Side-chain requirements of a minibinder designed against ribonuclease T1

A loop histidine, met by polar, acidic and aromatic binder side chains alike, was the most distinctive residue of the site on ribonuclease T1, a fungal enzyme that cleaves RNA. Nothing reported here was measured; all structures and outcomes were computed.

Target sequence: MQFTALFLSLVAVASAAPTELLSRDATTCGTVYYSASQVDSASQAACQYVQNGGTAGGSTYPHKYNNYEGFDFPVNGPYYEFPIKSGGAYTGGSPGADRVVINGNCDEAGVITHRGASGNNFVGCSGTS

Starting minibinder, 81 residues: MSEEIRKELLKKAEELVKEYSGKLNEKIAIYIIKKFFEKYKKYIKKGNPSYIIQKFYNFLDFNQGKDLEEVVIKFFEEILQ

The two are predicted to dock like this:
């Protein structure tokens, strides 16, 4: 009966770093863990495609994500979704269940997943609500 | 919508998909769905084109590896309920 760990974290005073650097934290989508560098790598790949007006391989990714699920992203849209995979940056093929979300300025908005969602919807991975 | 109108719209959707037999890919499928929604939006009460297209992207995610023509027709069956 120790599942209610208290997360009274101290308010971290970041000396000079902008708070937006914290949006690149590691995340867990269902039971699948992604390191901060995996999230960043997927977001950077998505950014390149968004800025160049292309998609990965013959896929439709990235494409506009309208946020009909209503996530409270810390950055403004328009948003784009792009697959995140454990085995490296997505270059086409099966997209899997997990997505990074970036905006038109390539700011990281969050990470979302079909894992555990009702129907064909998304839910947030850890840190996205 | 009435069952008669729904069946008529499904027939028209199937005809439109079949015009692209042998050439269908996911980008053409999105075009077909946009074109169909634009033409018949009086009968389709599922909101705007952006919402329909988002539902289609999510539908593809759950139908990977299946015949795309069949997937698109099944999607029309769902949005025309």
């Amino acid at each position: 009966m120790q599942f209610t760990a208290l997360f009274l974290s101290l308010v971290a005073v970041a000396s000079a770093a902008p708070t937006e650097l914290l949006s690149r934290d590691a995340t867990t989508c269902g039971t699948v863990y992604y390191s901060a560098s995996q999230v960043d790598s997927a977001s950077q790949a998505a950014c390149q495609y968004v800025q160049n007006g292309g998609t990965a391989g013959g896929s439709t990714y990235p494409h506009k994500y309208n946020n009909y699920e209503g996530f409270d992203f810390p950055v403004n849209g328009p948003y784009y979704e792009f697959p995140i995979k454990s085995g490296g940056a997505y270059t086409g093929g099966s997209p899997g269940a997990d997505r990074v979300v970036i905006n038109g300025n390539c700011d990281e908005a969050g990470v979302i997943t079909h894992r555990g969602a009702s129907g064909n919807n998304f839910v947030g991975c850890s840190g996205t609500s | 919508m009435s069952e008669e109108i729904r069946k008529e719209l499904l027939k028209k959707a199937e005809e439109l998909v079949k015009e692209y037999s042998g050439k269908l890919n996911e980008k053409i499928a999105i075009y077909i769905i946009k074109k169909f929604f634009e033409k018949y939006k009086k009968y389709i009460k599922k909101g705007n084109p952006s919402y329909i297209i988002q539902k289609f992207y999510n539908f593809l995610d759950f139908n990977q590896g299946k015949d795309l023509e069949e997937v698109v027709i099944k999607f029309f069956e769902e949005i025309l309920q």

That histidine, target H114, lay against N58, D61 and F62 of binder helix 3. From the same helix, Y51 and Q54 rested on target Y68, and Y57 on target T60 and H63. Binder K27 in helix 2 and the loop residues N48 and Q64 added hydrogen bonds. Each mutant carried substitutions in the binder and was compared with the baseline, the best design up to that point.

(1) Upon the substitutions Q54R/Y57F, the complex was predicted to form less readily. Q54 had packed against target Y68 and hydrogen-bonded to target E81. Arginine could in principle pair with that glutamate, but may have been too long, while phenylalanine removed the hydroxyl at position 57. The mutant could not be placed reliably on the target, so its contacts remained unknown.

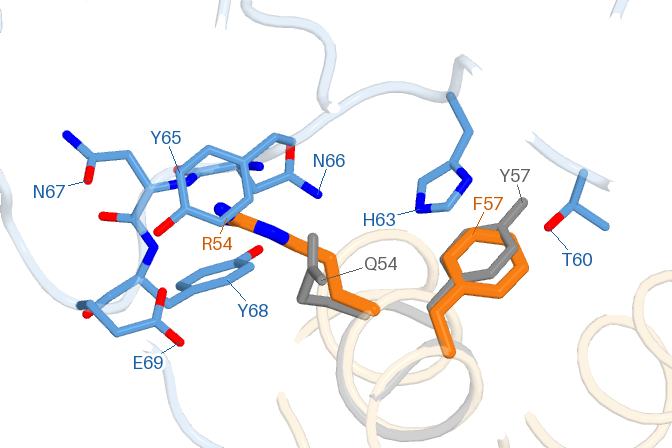
Q54R/Y57F overlaid on the baseline pose, with old side chains in gray, new ones in orange and target residues, including T60, H63 and Y68, in blue. Each close-up shows one of several predicted models, with close polar atoms joined by dashes; the discussion ignores those that don't recur across predictions.

(2) For Y57R/Q64N, the computed comparison with the baseline was unfavorable. Arginine replaced the ring that had lain on target T60 and H63, and asparagine shortened the side chain that had reached target S94 and P95. Either loss might explain why no dependable binding geometry emerged.

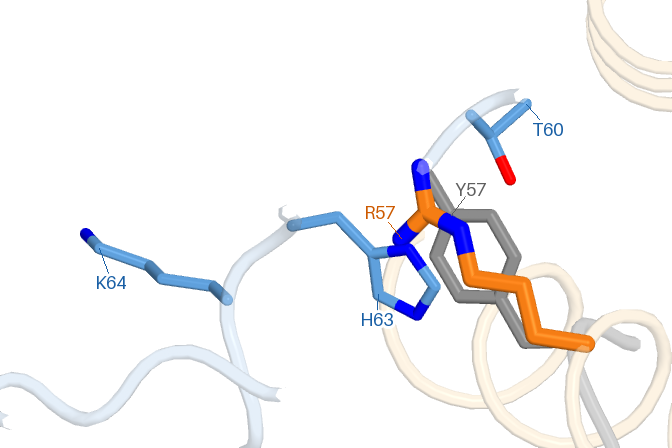
Y57R beside target T60, H63 and K64.

(3) The S50N/Q54E mutant was expected to bind less avidly than the baseline. S50 had only grazed target N66 and Y68, whereas Q54 had been hydrogen-bonded to target E81. An acid at position 54 would plausibly repel that carboxylate, although the modelled complex was too uncertain to show this.

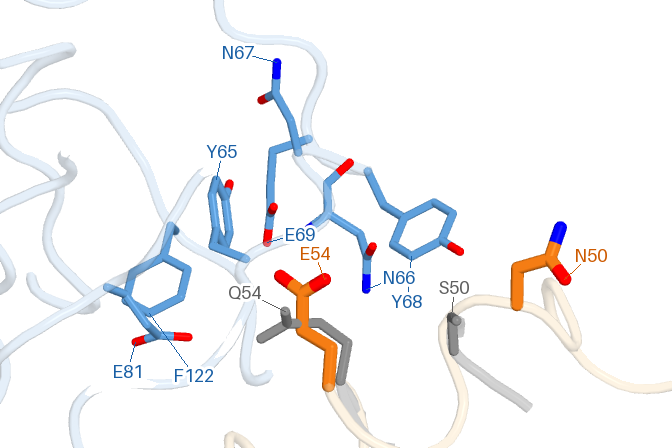
S50N/Q54E superposed on the baseline pose near target N66, Y68 and E81.

(4) Next came E26D/I30Q/Y57W, which hurt predicted binding. In helix 2, E26 had brushed target T60 and I30 had made no persistent target contact. Tryptophan kept position 57 aromatic but may have been too bulky against target T60 and H63. With the binder's placement unresolved, the three effects could not be separated.

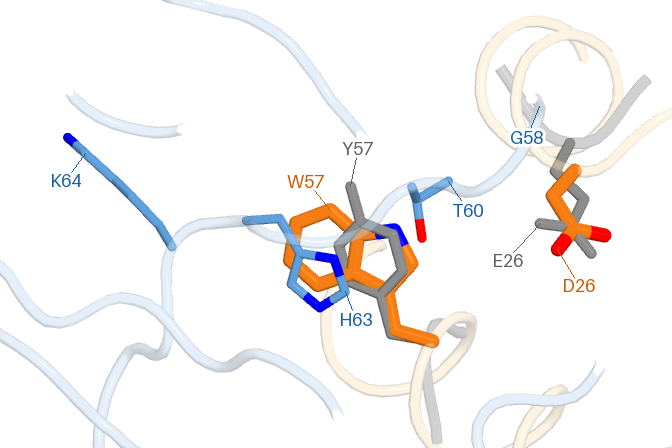
Y57W and E26D with target G58, T60, H63 and K64.

(5) With Y51F/Y57N/F59W, the modelled complex formed less readily. The substitutions removed a hydroxyl from the ring on target Y68, exchanged the ring at position 57 for a small amide, and enlarged a residue that had scarcely reached target N120. Lost packing at position 57 was a reasonable suspect, but there was no trustworthy structure to check.

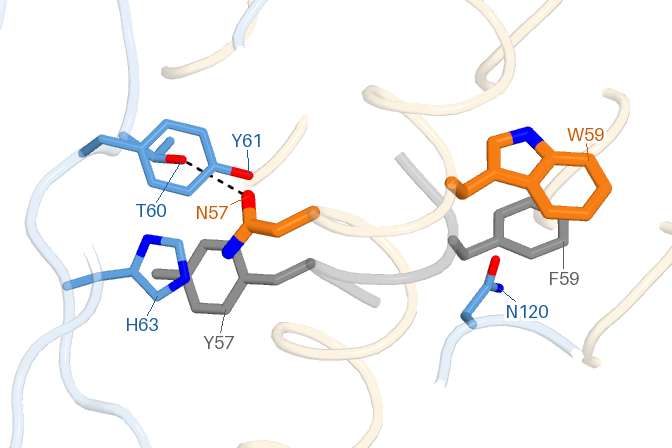
Y57N and F59W with target T60, Y61, H63 and N120.

(6) Set against the baseline, F59M/Q64I was computed to be worse, and its orientation on the target was uncertain. An isoleucine side chain could not reproduce the hydrogen bond from Q64 to target S94. F59 had made only marginal contact with target N120, so any effect of methionine may have arisen within the binder.

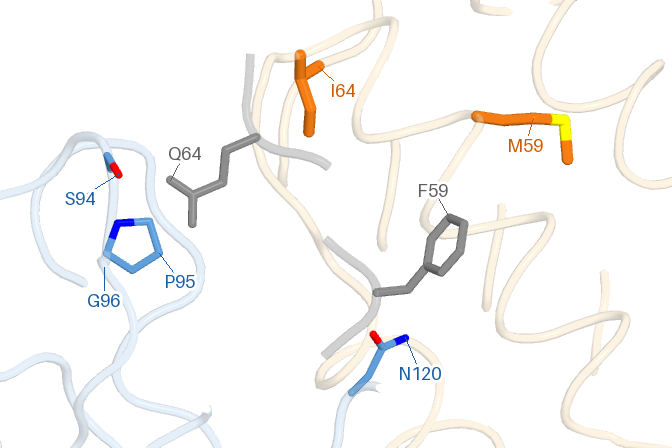
F59M/Q64I laid onto the baseline pose beside target S94, P95 and N120.

(7) The Q54F/Y57F mutant was predicted to hold the target less tightly than the baseline did. A ring at position 54 might have stacked on target Y68, but it could offer no hydrogen bond to target E81. No convincing complex was obtained, and the accompanying loss of the Y57 hydroxyl may also have mattered.

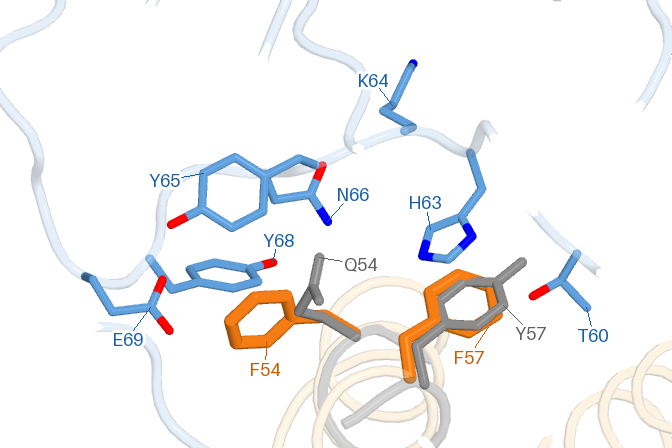
Q54F/Y57F near target T60, H63, N66 and Y68.

(8) Q54T/N58V/D61N followed, and it impaired computed binding. N58 had hydrogen-bonded to the backbone of target N120, and D61 had combined hydrogen bonds to target Y61 and H114 with a salt bridge to target R99. Valine lacked the amide, asparagine lacked the charge, and threonine had less reach toward target E81. Disruption of this polar network probably explained the absence of a well-defined complex.

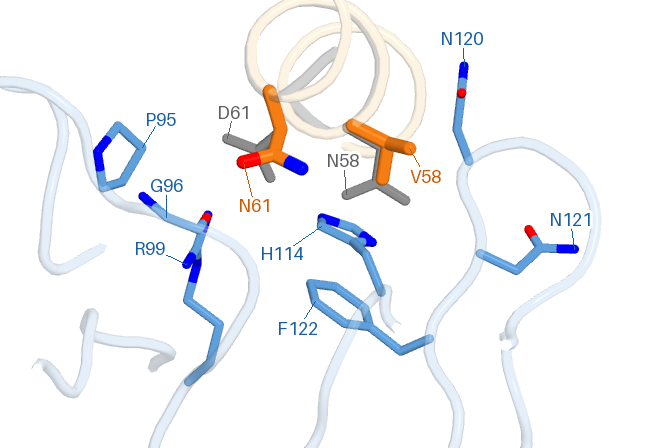
D61N and N58V overlaid on the baseline pose among target R99, H114 and N120.

(9) Upon introduction of K27Q/N48L, association was predicted to be less favorable. K27 had hydrogen-bonded to target T55, and N48 to target Y68. Glutamine was shorter than lysine and uncharged, and leucine had no polar group. The mutant found no reliable placement, suggesting that at least one of these residues outside helix 3 was useful.

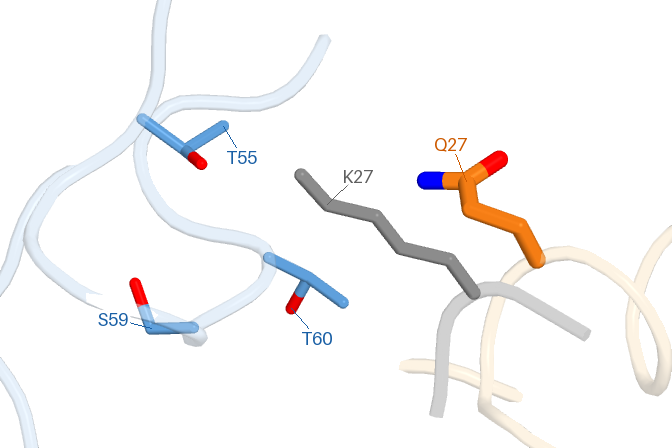
K27Q beside target T55, S59 and T60.

(10) Relative to the baseline, Y51F/Y57F ranked lower in the prediction. Both rings survived and only their hydroxyls were removed, yet the binding geometry became uncertain. The earlier contacts, Y51 on target Y68 and Y57 on target T60 and H63, had involved packing alone and did not explain the result.

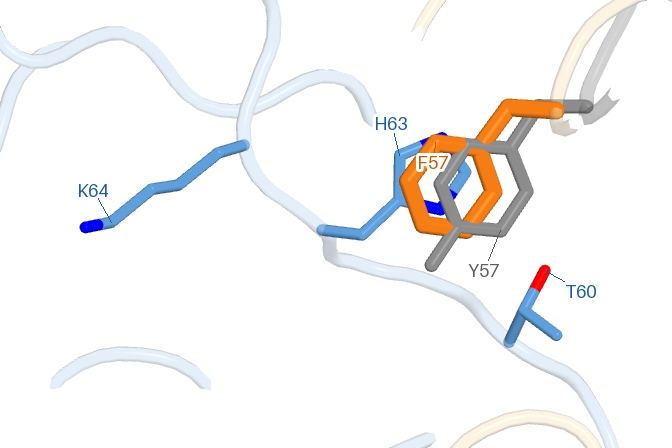
Y57F with target T60, H63 and K64.

(11) The S50H/Y57N/F59L mutant was expected to bind more weakly than the baseline. Histidine added bulk near target N66 and Y68, while the other substitutions each removed a ring from helix 3. As in mutant 5, asparagine may have covered target T60 and H63 poorly, although no credible arrangement of the two proteins was found.

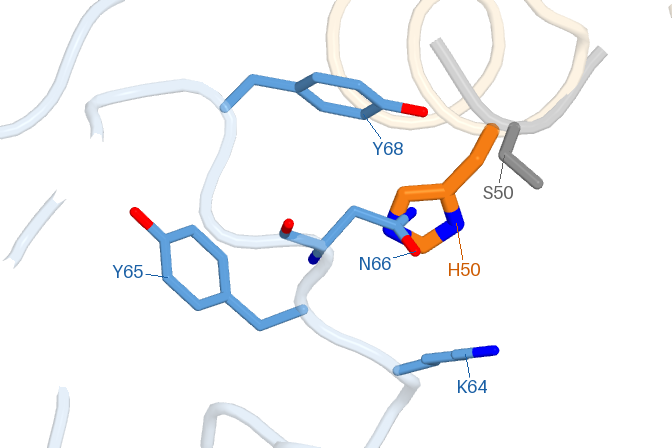
S50H superposed on the baseline pose near target K64, N66 and Y68.

(12) The combination Y57W/F62L/Q64H was considered next; it weakened predicted binding. F62 had rested against target H114 and N120, where leucine would present no flat aromatic face. The residues meeting target H63 and S94 changed shape as well, and the poorly defined complex left the cause open. The starting design remained the baseline.

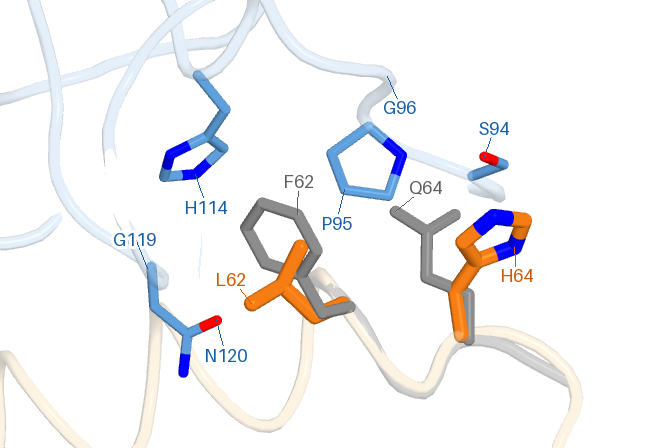
Q64H and F62L laid onto the baseline pose with target S94, P95, H114 and N120.

(13) Upon the substitutions E26D/I30V, the complex was predicted to form far more readily. D26 grazed target T60 as E26 had, and V30 now made light contact there too. Elsewhere, binder K27 gained packing against target T55, and binder Y51 a backbone hydrogen bond to target Y68. The smaller side chains may have let helix 2 settle closer, although neither was tested alone. This mutant became the baseline.

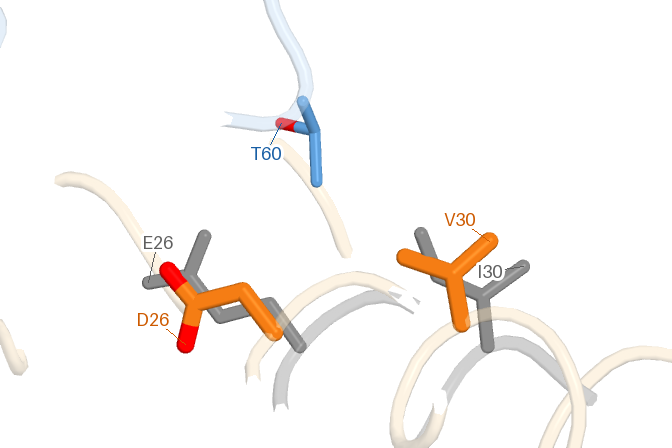
E26D/I30V beside target T60.

(14) For Y51H/F59A, the computed result was far worse than the baseline. H51 kept the packing and backbone hydrogen bond with target Y68, and A59 still skimmed target N120. However, binder K27 lost its packing against target T55, as did binder Q54 against target Y68. Shrinking one or both aromatic residues may therefore have shifted how the binder sat, and neither substitution was kept.

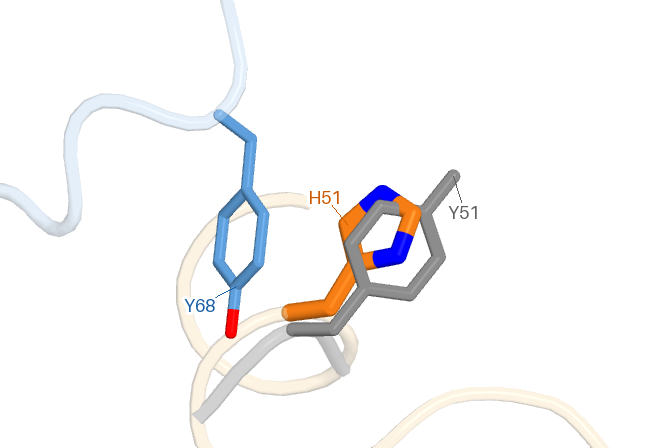
Y51H beside target Y68.

(15) The S50D/E77K mutant was expected to bind more avidly than the baseline. D50, like serine, only brushed target N66 and Y68, and position 77 in helix 4 had no lasting target contact in either form. Attraction between the new carboxylate and nearby target K64 was a plausible cause, but a contribution from E77K could not be excluded. Both were carried forward.

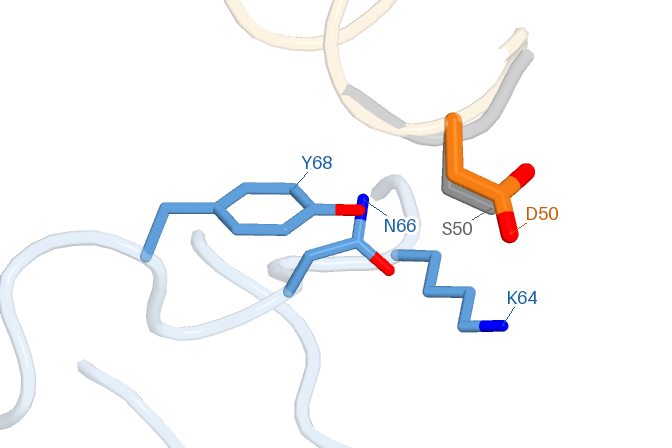
S50D with target K64, N66 and Y68.

(16) Then came D26E/D50M, which greatly harmed predicted binding. The aspartates had made only glancing contacts, D26 with target T60 and D50 with target N66 and Y68, yet the mutant could no longer be positioned with confidence. Replacing an acid with a longer, nonpolar side chain near target K64 may have been costly. The baseline was retained.

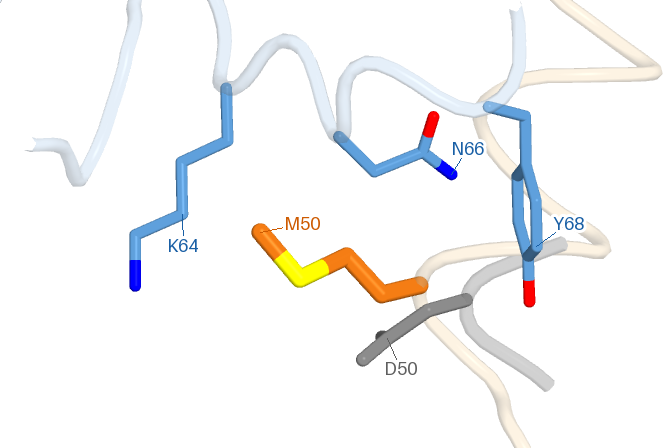
D50M with target K64, N66 and Y68.

(17) With K12A/D26E/P49K, the modelled complex formed more readily. E26 touched target T60 as lightly as D26 had, and positions 12 and 49 made no sustained target contact before or after. Contacts thus did not account for the gain, which might have reflected changes within helix 1 or at the start of helix 3. Since D26E was tolerated here, D50M seemed the likelier liability in mutant 16. All three substitutions entered the baseline.

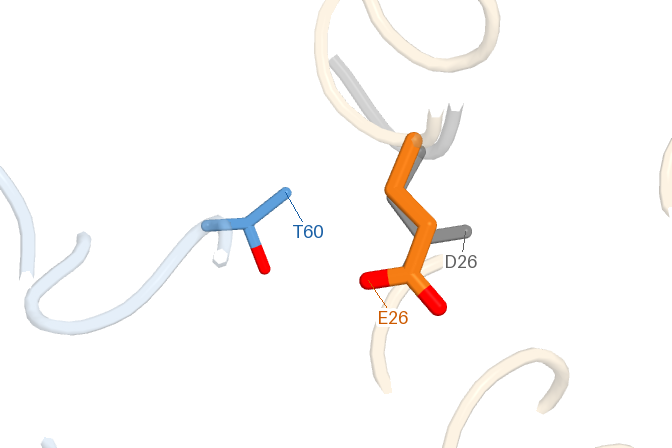
D26E beside target T60.

(18) Compared with that baseline, I5K/Y31F/F37Y was computed to be worse. None of these positions in helices 1 and 2 engaged the target consistently, before or after substitution. Binder Q64 regained a hydrogen bond to target S94 that the baseline lacked, but binder N58 lost its packing against target H114. An indirect effect through the binder's fold seemed likely, and the substitutions were discarded.

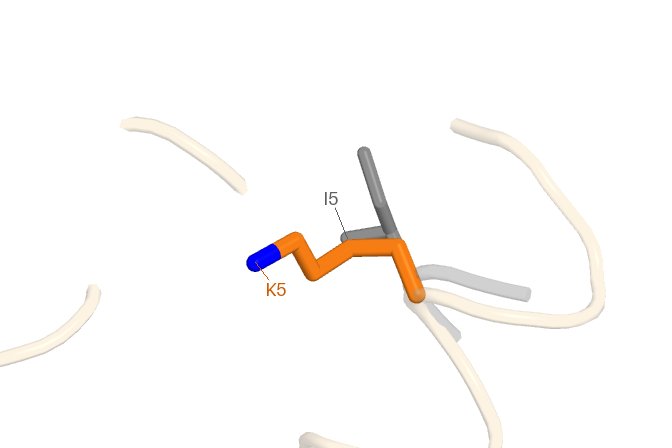
I5K in the binder, with no target residue near enough to be drawn.

The best design overall was mutant 17, which differed from the start by K12A/I30V/P49K/S50D/E77K. It ranked far above the starting design, and its interface was predicted with confidence.

Final sequence: MSEEIRKELLKAAEELVKEYSGKLNEKIAVYIIKKFFEKYKKYIKKGNKDYIIQKFYNFLDFNQGKDLEEVVIKFFKEILQ

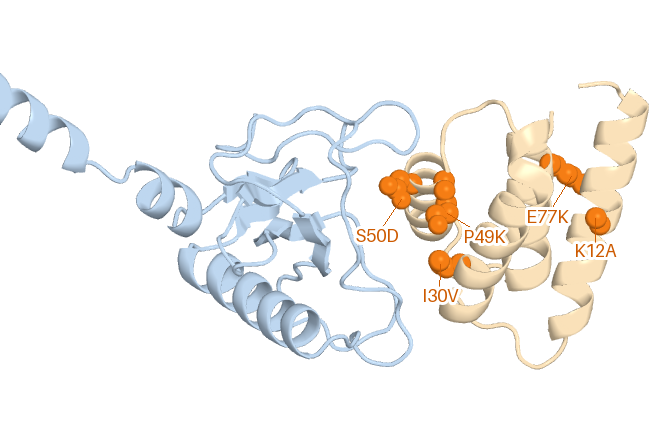
The whole final complex, with the target in pale blue, the binder in pale orange and side chains that differ from the start as orange spheres.

Taken together, the predictions favored an interface carried by binder helix 3, with polar side chains matched to specific partners. An aspartate at position 61 paired with target R99 and hydrogen-bonded to target Y61 and H114, despite the like charge of target E81 nearby. Asparagine at 58 bonded to the backbone of target N120, and glutamine at 54 to target E81 and the backbone of target N66. An acid suited position 50, where aspartate formed a salt bridge with target K64 in the final model.

Aromatic residues were favored around these polar contacts: tyrosine at 51 against target Y68, tyrosine at 57 against target T60 and H63, and phenylalanine at 62 against target H114 and N120. At the margins, lysine at 27 engaged target T55 and glutamine at 64 lay on target P95. Near target T60, valine at 30 was present in every improved design, whereas position 26 accepted either acid.

The predictions disfavored mutants that replaced the interface aromatics or binder F59, neutralized binder D61 or D50, altered binder K27 and N48, or exchanged the amides at positions 54, 58 and 64. Because every substitution was made alongside others, these preferences remained inferences from combinations. The most favorable computed course was to preserve the central contacts of helix 3 and adjust size and charge around them.